Target: the N-terminal domain-containing protein of the co-chaperone DjlA, from Pseudomonadota. MLDLATAQLGLNHIQCIVRALHDLANTDGLHATEEAMIQGFYALCRDDAHAPISYDELVREPFDPAQAAEVFDAPASKAALLHSCLLLAYADGVCSAAERARIATLARALGVSDADLAVLEEQVRDHLIQQIAHIENVDALRDVARELGERS
Starting design, a 92-residue minibinder: MTRREILEAAIEELEEQKKEVKKMLEAARKGRNYKGVKTGDGPILQMVAEAIDDKDDDDDDKLFILYVLFMPLLVLDKLIQRLKSKIEELAQ

In silico complex, binder last:
């Protein structure tokens, strides 16, 4: 099982995460709020690391999973990238077939087995369901939790 | 409570969690104490607390801390928007 807490993330990892999230968010049509949050995150990291590359420059070129595999070579950093993508894909309730395919392609490029990806996916779904369940005693929330628990 | 009132209370709790993460993110950006998250406030916040517990405030960990605080903000925002959409369906 991949352990996020041991991840070491440098600027090159952050830039690749931002490109991956942008690509994934754009799969079903990019929401302005979603992009603004991703862009704001990169701006914070850019300021901290004094990076010269702007967000627009960073996402200009298509995301390439093979290039991500050159950057993400430790199990914990691979888990961080995949966890980010899975959280984004499932946060609105249903991971589309297109999103699932993109994440599976990325996982294979990173050398993460289908079985390990499935474990990470289940952990992400469980965390999201537990977040909804933490909010007490609500029939109206049951529909949202059920949708998060559904398999494709 | 009505279904609408239940959804509004849920949004209020998620907004509070989001506010706490925003405070942590701003503190981390300014190099201040960001470890004020209450244990047990939800599995997303508990995951954040566990991930940052062993980290130092030095430059080597700063980008990881910003990442770990950002992802729950994104997730909480999307959950809030989904609940708001559900409220609008009830008004139809």
Every structure and binding outcome described here is a computed estimate, not a measurement, and would need experiments to confirm it.

### Ile6→Arg with Asp41→Lys

The first mutant changes Ile6, in the binder's helix 1, to Arg, and Asp41, in the loop before helix 2, to Lys. Against the target, the Ile6→Arg, Asp41→Lys variant is predicted to perform on par with the incumbent, here the starting design, which stays in place. Ile6 has no steady partner on the target. Arg6 lies against the target's Asp139 and Ala140 and forms a salt bridge with Asp143. Lys41 only grazes Gln131, much as Asp41 grazes His134. The new salt bridge may be offset by binder Arg3, which now sits near the target's Arg146, a like charge.

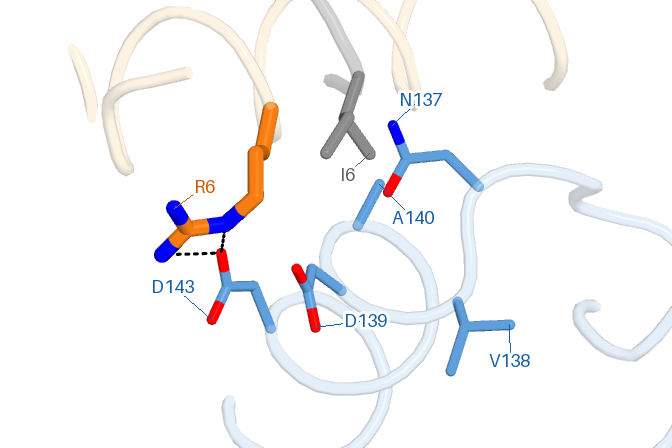
Close-up of Ile6→Arg, with the old side chain gray, the new one orange and the target's Asn137, Val138, Asp139, Ala140 and Asp143 blue. In every panel, a dashed line is a polar contact in that particular model; the text goes by what most predictions agree on, which may be fewer bonds.

### Phe64→Thr with Tyr67→Leu

Both changes fall in helix 3 of the binder. The sequence containing Phe64→Thr and Tyr67→Leu is predicted to bind the target more tightly, and it becomes the incumbent. Phe64 rests on the target's Ala7 and Leu9; Thr64 keeps Leu9 and adds a side-chain hydrogen bond to that residue's backbone. Tyr67 touches Leu9, Ile17, Phe41, Ala80 and Ser84, with hydrogen bonds to Ser84 and the backbone of Ala80. Leu67 gives up both bonds but stays against Ile17 and Phe41. A purely nonpolar side chain may suit those two greasy residues better, though the pair of changes is not separated.

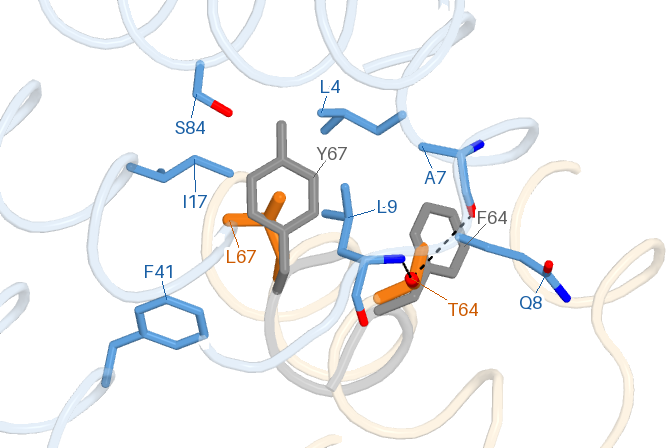
Close-up of Phe64→Thr and Tyr67→Leu, with the target's Leu4, Ala7, Gln8, Leu9, Ile17, Phe41 and Ser84.

### Asp41→Ser with Thr64→Trp

This mutant changes loop residue Asp41 to Ser and the newly placed Thr64 to Trp. When Asp41→Ser and Thr64→Trp are introduced into the incumbent, predicted binding holds steady, and the incumbent is kept. Ser41 touches the target's His134 as lightly as Asp41 does. Trp64 spreads over Leu4, Ala5, Ala7 and Leu9, and its hydrogen bond moves from the backbone of Leu9 to that of Leu4. Meanwhile binder Leu63 loses Leu11 and Val68 loses Leu4. The large ring's added contact is perhaps paid for by its neighbors.

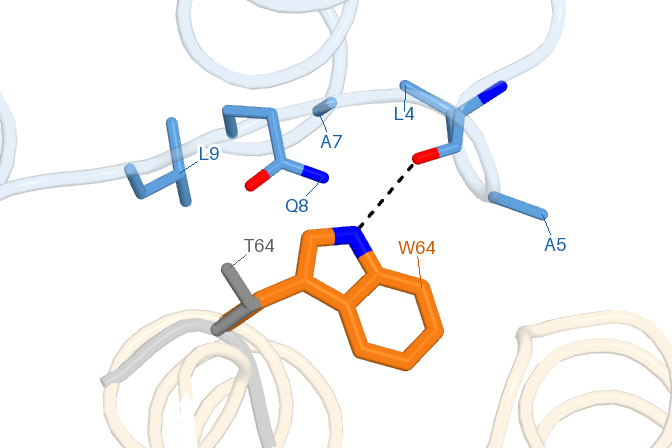
Close-up of Thr64→Trp, with the target's Leu4, Ala5, Ala7, Gln8 and Leu9.

### Ala10→Ser with Leu14→Pro

Here two helix 1 residues change, Ala10 to Ser and Leu14 to Pro. Against the target, the Ala10→Ser, Leu14→Pro variant is predicted to perform on par with the incumbent, which is retained. Ser10 still brushes the target's Ile135 and now Asp139 as well, and Pro14 keeps Leu14's contact with Ile135. Nearby, binder Glu13 gains a hydrogen bond to His134. With the Ile135 contacts preserved, parity is plausible, although proline is generally a poor fit inside a helix.

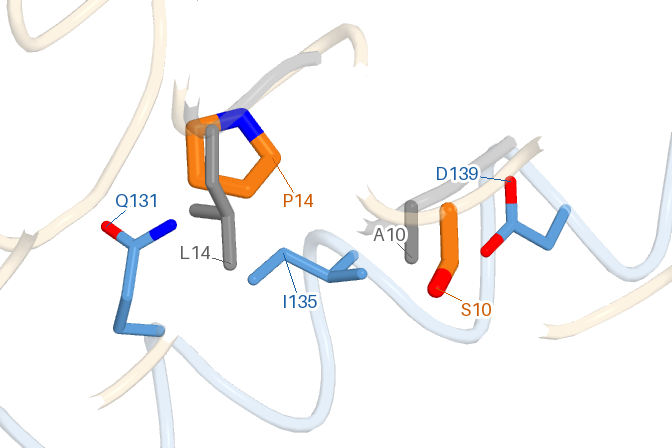
Close-up of Ala10→Ser and Leu14→Pro, with the target's Gln131, Ile135 and Asp139.

### Phe70→Met with Arg82→Lys

Both changes are in helix 3. The sequence containing Phe70→Met and Arg82→Lys is predicted to bind the target more loosely, so the incumbent stands. Phe70 lies against the target's Met37, Ile38 and Phe41; Met70 loses Ile38. Arg82 only brushes Gly93, whereas Lys82 touches Val144, forms a salt bridge with Glu147 and hydrogen bonds to the backbone of Asp92. Since Lys82 gains contacts, the loss of the aromatic ring at 70 is the likelier cause, but the two are not tested apart.

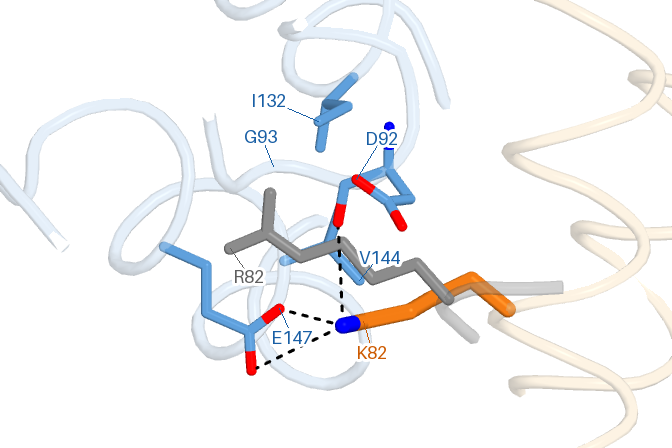
Close-up of Arg82→Lys, with the target's Asp92, Gly93, Ile132, Val144 and Glu147.

### Arg29→Ile with Leu63→Ile

Arg29, in helix 1, and Leu63, in helix 3, both become Ile. When Arg29→Ile and Leu63→Ile are introduced into the incumbent, predicted binding declines, and neither change is carried forward. Ile29 keeps Arg29's contact with the target's Leu44. Leu63 touches Gly10, Leu11, Ile14 and Cys45; Ile63 keeps Gly10 and Ile14 and reaches Leu9, but loses Leu11 and Cys45. Those lost nonpolar contacts may explain the decline, though Arg29→Ile could also contribute.

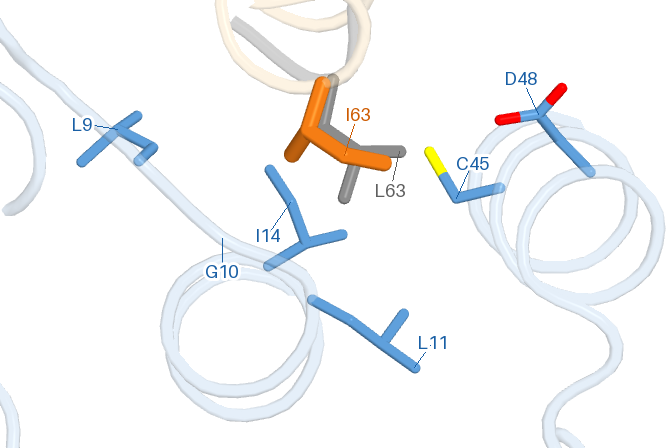
Close-up of Leu63→Ile, with the target's Leu9, Gly10, Leu11, Ile14, Cys45 and Asp48.

### Leu66→Ile with Phe70→Val

This mutant returns to helix 3, changing Leu66 to Ile and Phe70 to Val. Against the target, the Leu66→Ile, Phe70→Val variant is predicted to perform worse than the incumbent, which remains. Ile66 trades the target's Cys45 for Phe41 and Leu44. Val70 keeps Phe41 but loses Met37 and Ile38. The whole binder also shifts, and Leu25 and Leu63 give up contacts. Valine is probably too small to fill the space of the phenylalanine, but the change at 66 cannot be excluded.

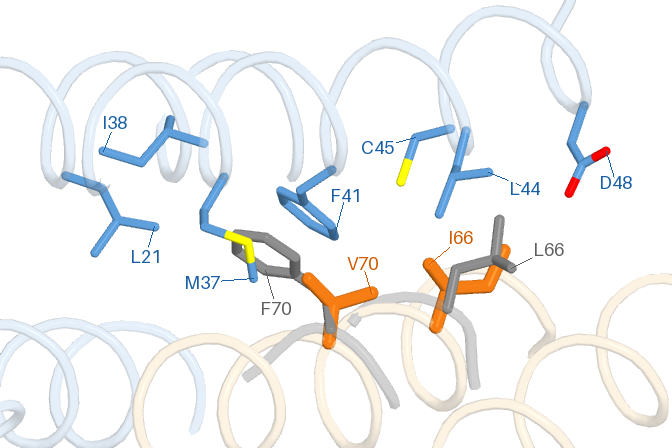
Close-up of Leu66→Ile and Phe70→Val, with the target's Leu21, Met37, Ile38, Phe41, Leu44, Cys45 and Asp48.

### Leu25→Met with Lys55→Tyr

Leu25, in helix 1, becomes Met, and Lys55, in the loop before helix 3, becomes Tyr. The sequence containing Leu25→Met and Lys55→Tyr is predicted to bind the target with unchanged tightness, and the incumbent is kept. Met25 touches the target's Phe41 and Leu44 only lightly, where Leu25 rests firmly on Leu44. Lys55 hydrogen bonds to the backbones of Ala5 and Ala7; Tyr55 does so to those of Leu4 and Ala5. Either side chain can bond to exposed backbone, which may be why the swap costs little.

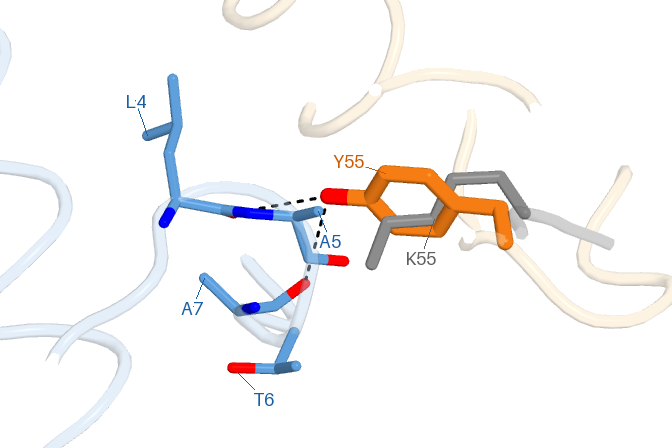
Close-up of Lys55→Tyr, with the target's Leu4, Ala5, Thr6 and Ala7.

### Met1→Lys with Asp77→Ser

The changes here are at the binder's first residue, Met1 to Lys, and in helix 3, Asp77 to Ser. When Met1→Lys and Asp77→Ser are introduced into the incumbent, predicted binding holds steady, and the incumbent is unchanged. Residue 1 has no steady target contact with either side chain. Ser77 sits against the target's Met37, just as Asp77 does. With no contact altered, parity is unsurprising.

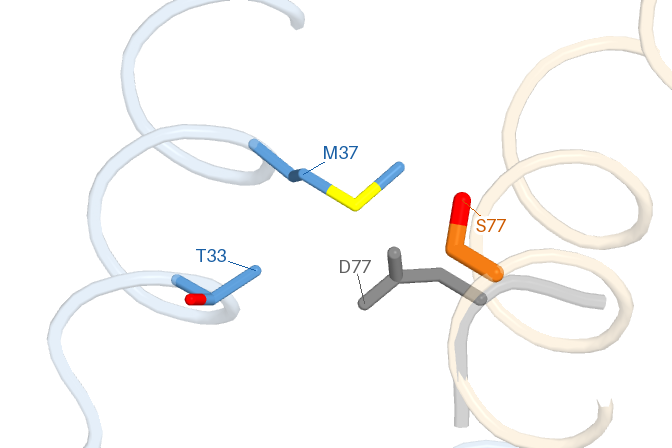
Close-up of Asp77→Ser, with the target's Thr33 and Met37.

### Arg3→Pro with Lys78→Val

Arg3, near the start of helix 1, becomes Pro, and Lys78, in helix 3, becomes Val. Against the target, the Arg3→Pro, Lys78→Val variant is predicted to perform on par with the incumbent, which holds its place. Neither Arg3 nor Pro3 has a steady partner. Lys78 forms salt bridges with the target's Glu34 and Asp92; Val78 touches the same residues and Ala91 but cannot pair with their charges. Binder Arg82 gains a hydrogen bond to the backbone of Ala91, which may make up part of the loss.

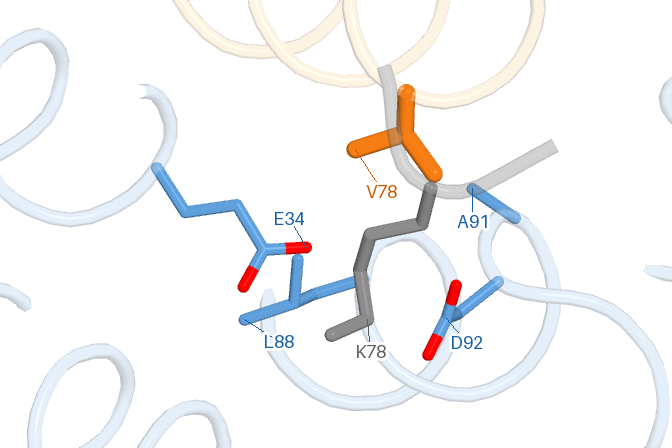
Close-up of Lys78→Val, with the target's Glu34, Leu88, Ala91 and Asp92.

### Leu25→Val with Lys55→Arg

Positions 25 and 55 change again, now to Val and Arg. The sequence containing Leu25→Val and Lys55→Arg is predicted to bind the target with unchanged tightness, and the incumbent stays. Val25, smaller than Leu25, only skims the target's Leu44. Arg55 keeps the hydrogen bonds to the backbones of Ala5 and Ala7 and adds one to Leu4. The extra bond may balance the weaker contact at 25.

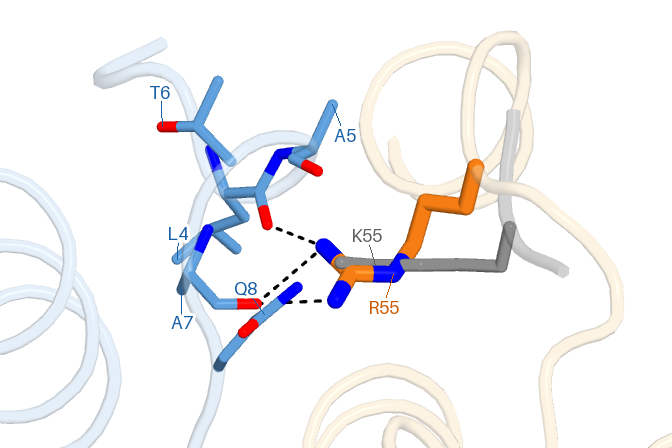
Close-up of Lys55→Arg, with the target's Leu4, Ala5, Thr6, Ala7 and Gln8.

### Leu74→Ala with Leu79→Met

Two helix 3 leucines change, Leu74 to Ala and Leu79 to Met. When Leu74→Ala and Leu79→Met are introduced into the incumbent, predicted binding holds steady, and neither is adopted. Leu74 rests on the target's Met37 and Leu88, which the small Ala74 hardly reaches. Met79 settles against Gln131 and Ile132, where Leu79 has only passing contact. One gain may offset the other loss.

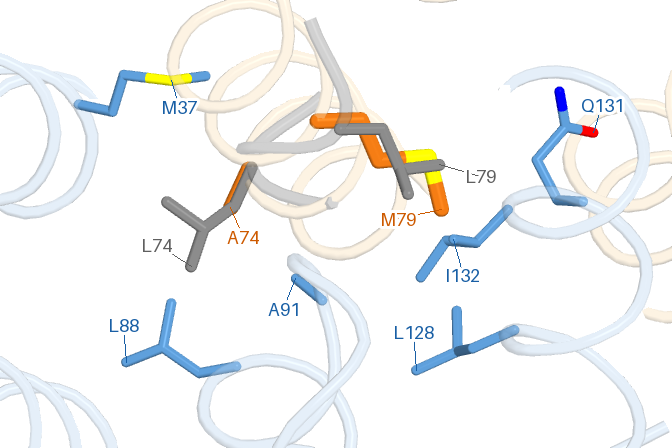
Close-up of Leu74→Ala and Leu79→Met, with the target's Met37, Leu88, Ala91, Leu128, Gln131 and Ile132.

### Gly42→Ser with Asp58→Asn

Both changes are in binder loops: Gly42 to Ser before helix 2, and Asp58 to Asn in the acidic stretch before helix 3. Against the target, the Gly42→Ser, Asp58→Asn variant is predicted to perform better than the incumbent and replaces it. Gly42 merely grazes the target's Gln131 and His134, and Ser42 has no steady contact. Residue 58 has none before or after. The contacts do not explain this gain.

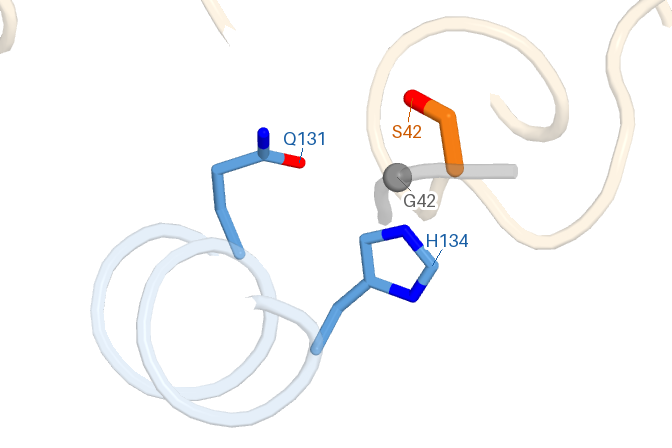
Close-up of Gly42→Ser, with the target's Gln131 and His134.

### Ile6→Arg with Met47→Tyr

Ile6→Arg appears again, this time with Met47, in helix 2, changed to Tyr. The sequence containing Ile6→Arg and Met47→Tyr is predicted to bind the target more tightly, and it becomes the incumbent. Ile6 rests on the target's Ala140; Arg6 instead touches Asn137 and hydrogen bonds to its backbone. Tyr47 keeps Met47's contact with His127 and adds Leu2. Binder Arg3 also gains a salt bridge with Asp139, and Ala10 reaches Val138. These added polar and nonpolar contacts fit the gain, but do not show which change matters more.

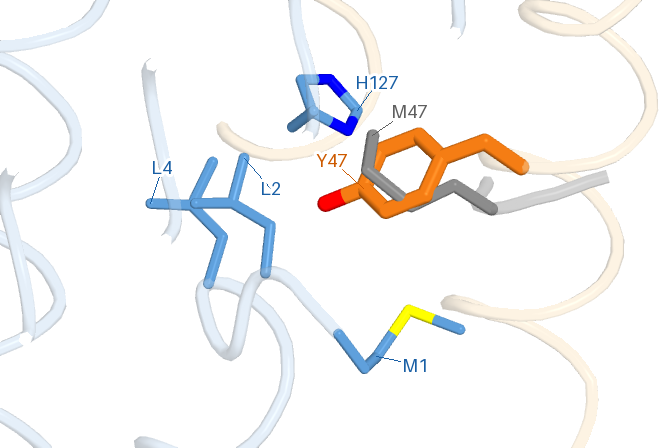
Close-up of Met47→Tyr, with the target's Met1, Leu2, Leu4 and His127.

### Leu73→Lys with Gln81→Met

In helix 3, Leu73 becomes Lys and Gln81 becomes Met. When Leu73→Lys and Gln81→Met are introduced into the incumbent, predicted binding declines, and the incumbent is kept. Leu73 brushes the target's Met37, while Lys73 has no steady contact. Met81 gains Thr33, where Gln81 touches nothing steadily. In helix 1, however, Arg3 loses Asp139, Arg6 loses its bond to the backbone of Asn137, and Ala10 loses Val138. Those losses may outweigh the gain, though the contacts do not show how helix 3 changes cause them.

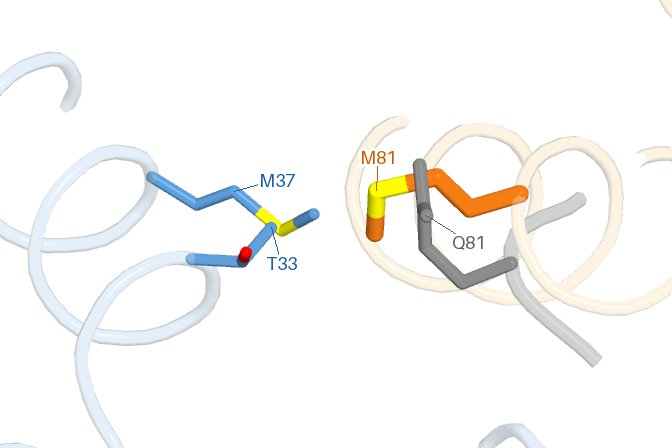
Close-up of Gln81→Met, with the target's Thr33 and Met37.

### Pro43→Ala with Asp77→Thr

Pro43, in helix 2, becomes Ala, and Asp77, in helix 3, becomes Thr. Against the target, the Pro43→Ala, Asp77→Thr variant is predicted to perform worse than the incumbent, which stays. Pro43 touches the target's His134; the smaller Ala43 touches Gln130 instead. Thr77 keeps Asp77's contact with Met37. Arg3 switches its salt bridge from Asp139 to Glu147, and Arg6 leaves Asn137 for Asp139 and Ala140. The disturbed helix 1 contacts may contribute, but the pair leaves the cause open.

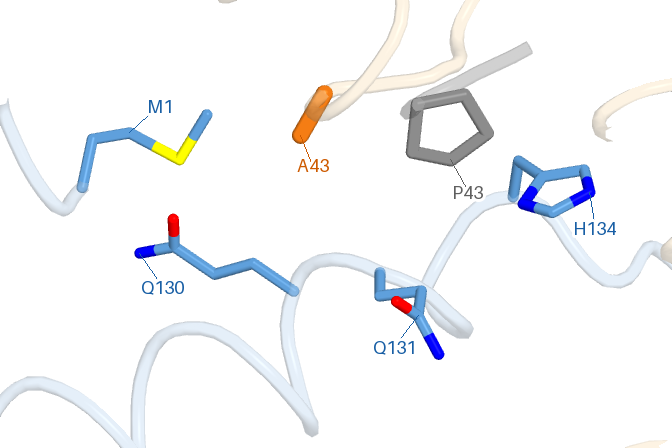
Close-up of Pro43→Ala, with the target's Met1, Gln130, Gln131 and His134.

### The best design

The best design is the mutant that introduces Ile6→Arg and Met47→Tyr, on top of Phe64→Thr, Tyr67→Leu, Gly42→Ser and Asp58→Asn. It is predicted to bind far better than the starting design.

Final design: MTRRERLEAAIEELEEQKKEVKKMLEAARKGRNYKGVKTGDSPILQYVAEAIDDKDDNDDDKLTILLVLFMPLLVLDKLIQRLKSKIEELAQ

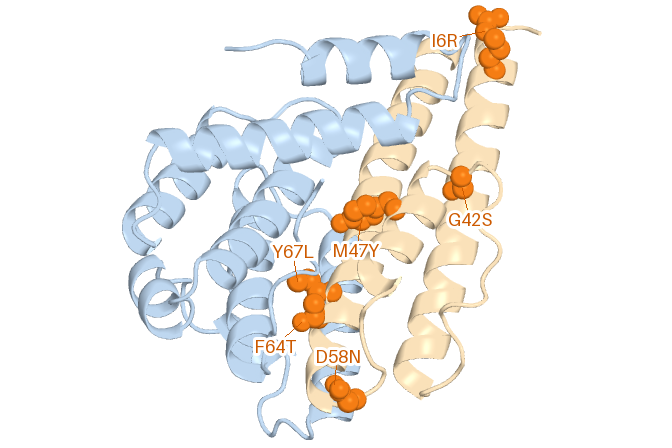
The whole final complex, with the target pale blue, the binder pale orange and the side chains that differ from the start shown as orange spheres.

### What this target wants from a binder

The predictions favor a nonpolar ridge along helix 3. Leu63, Leu66, Leu67 and Phe70 cover the target's Gly10, Leu11, Ile14, Ile17, Met37, Ile38, Phe41 and Cys45. Position 70 seems to want a large aromatic: both mutants that replace it, with Met or Val, lose ground, though each carries a second change. Leu63 likewise looks better left alone than made Ile, with the same caution.

Around the ridge, polar side chains suit the edges. Thr64 and Lys55 hydrogen bond to the exposed backbone of the target's loop from Ala5 to Leu9; Trp at 64, and Tyr or Arg at 55, are predicted to serve about as well. Basic side chains match the target's acids: Lys62 meets Asp48, and Arg82 meets Glu147, although position 62 is never varied. Lys78 pairs with Glu34, yet Val there is predicted to cost nothing overall.

In helices 1 and 2, Arg3, Arg6 and Tyr47 add contacts with Asp139, Asn137, Leu2 and His127. Arg6 accompanies a gain only alongside Tyr47, so its own worth is unsettled.

The predictions advise against shrinking Phe70, and against the pairs Leu73→Lys with Gln81→Met and Pro43→Ala with Asp77→Thr, which disturb helix 1's polar contacts. Positions 10, 14, 25 and 74 tolerate the changes tried, leaving room to vary them.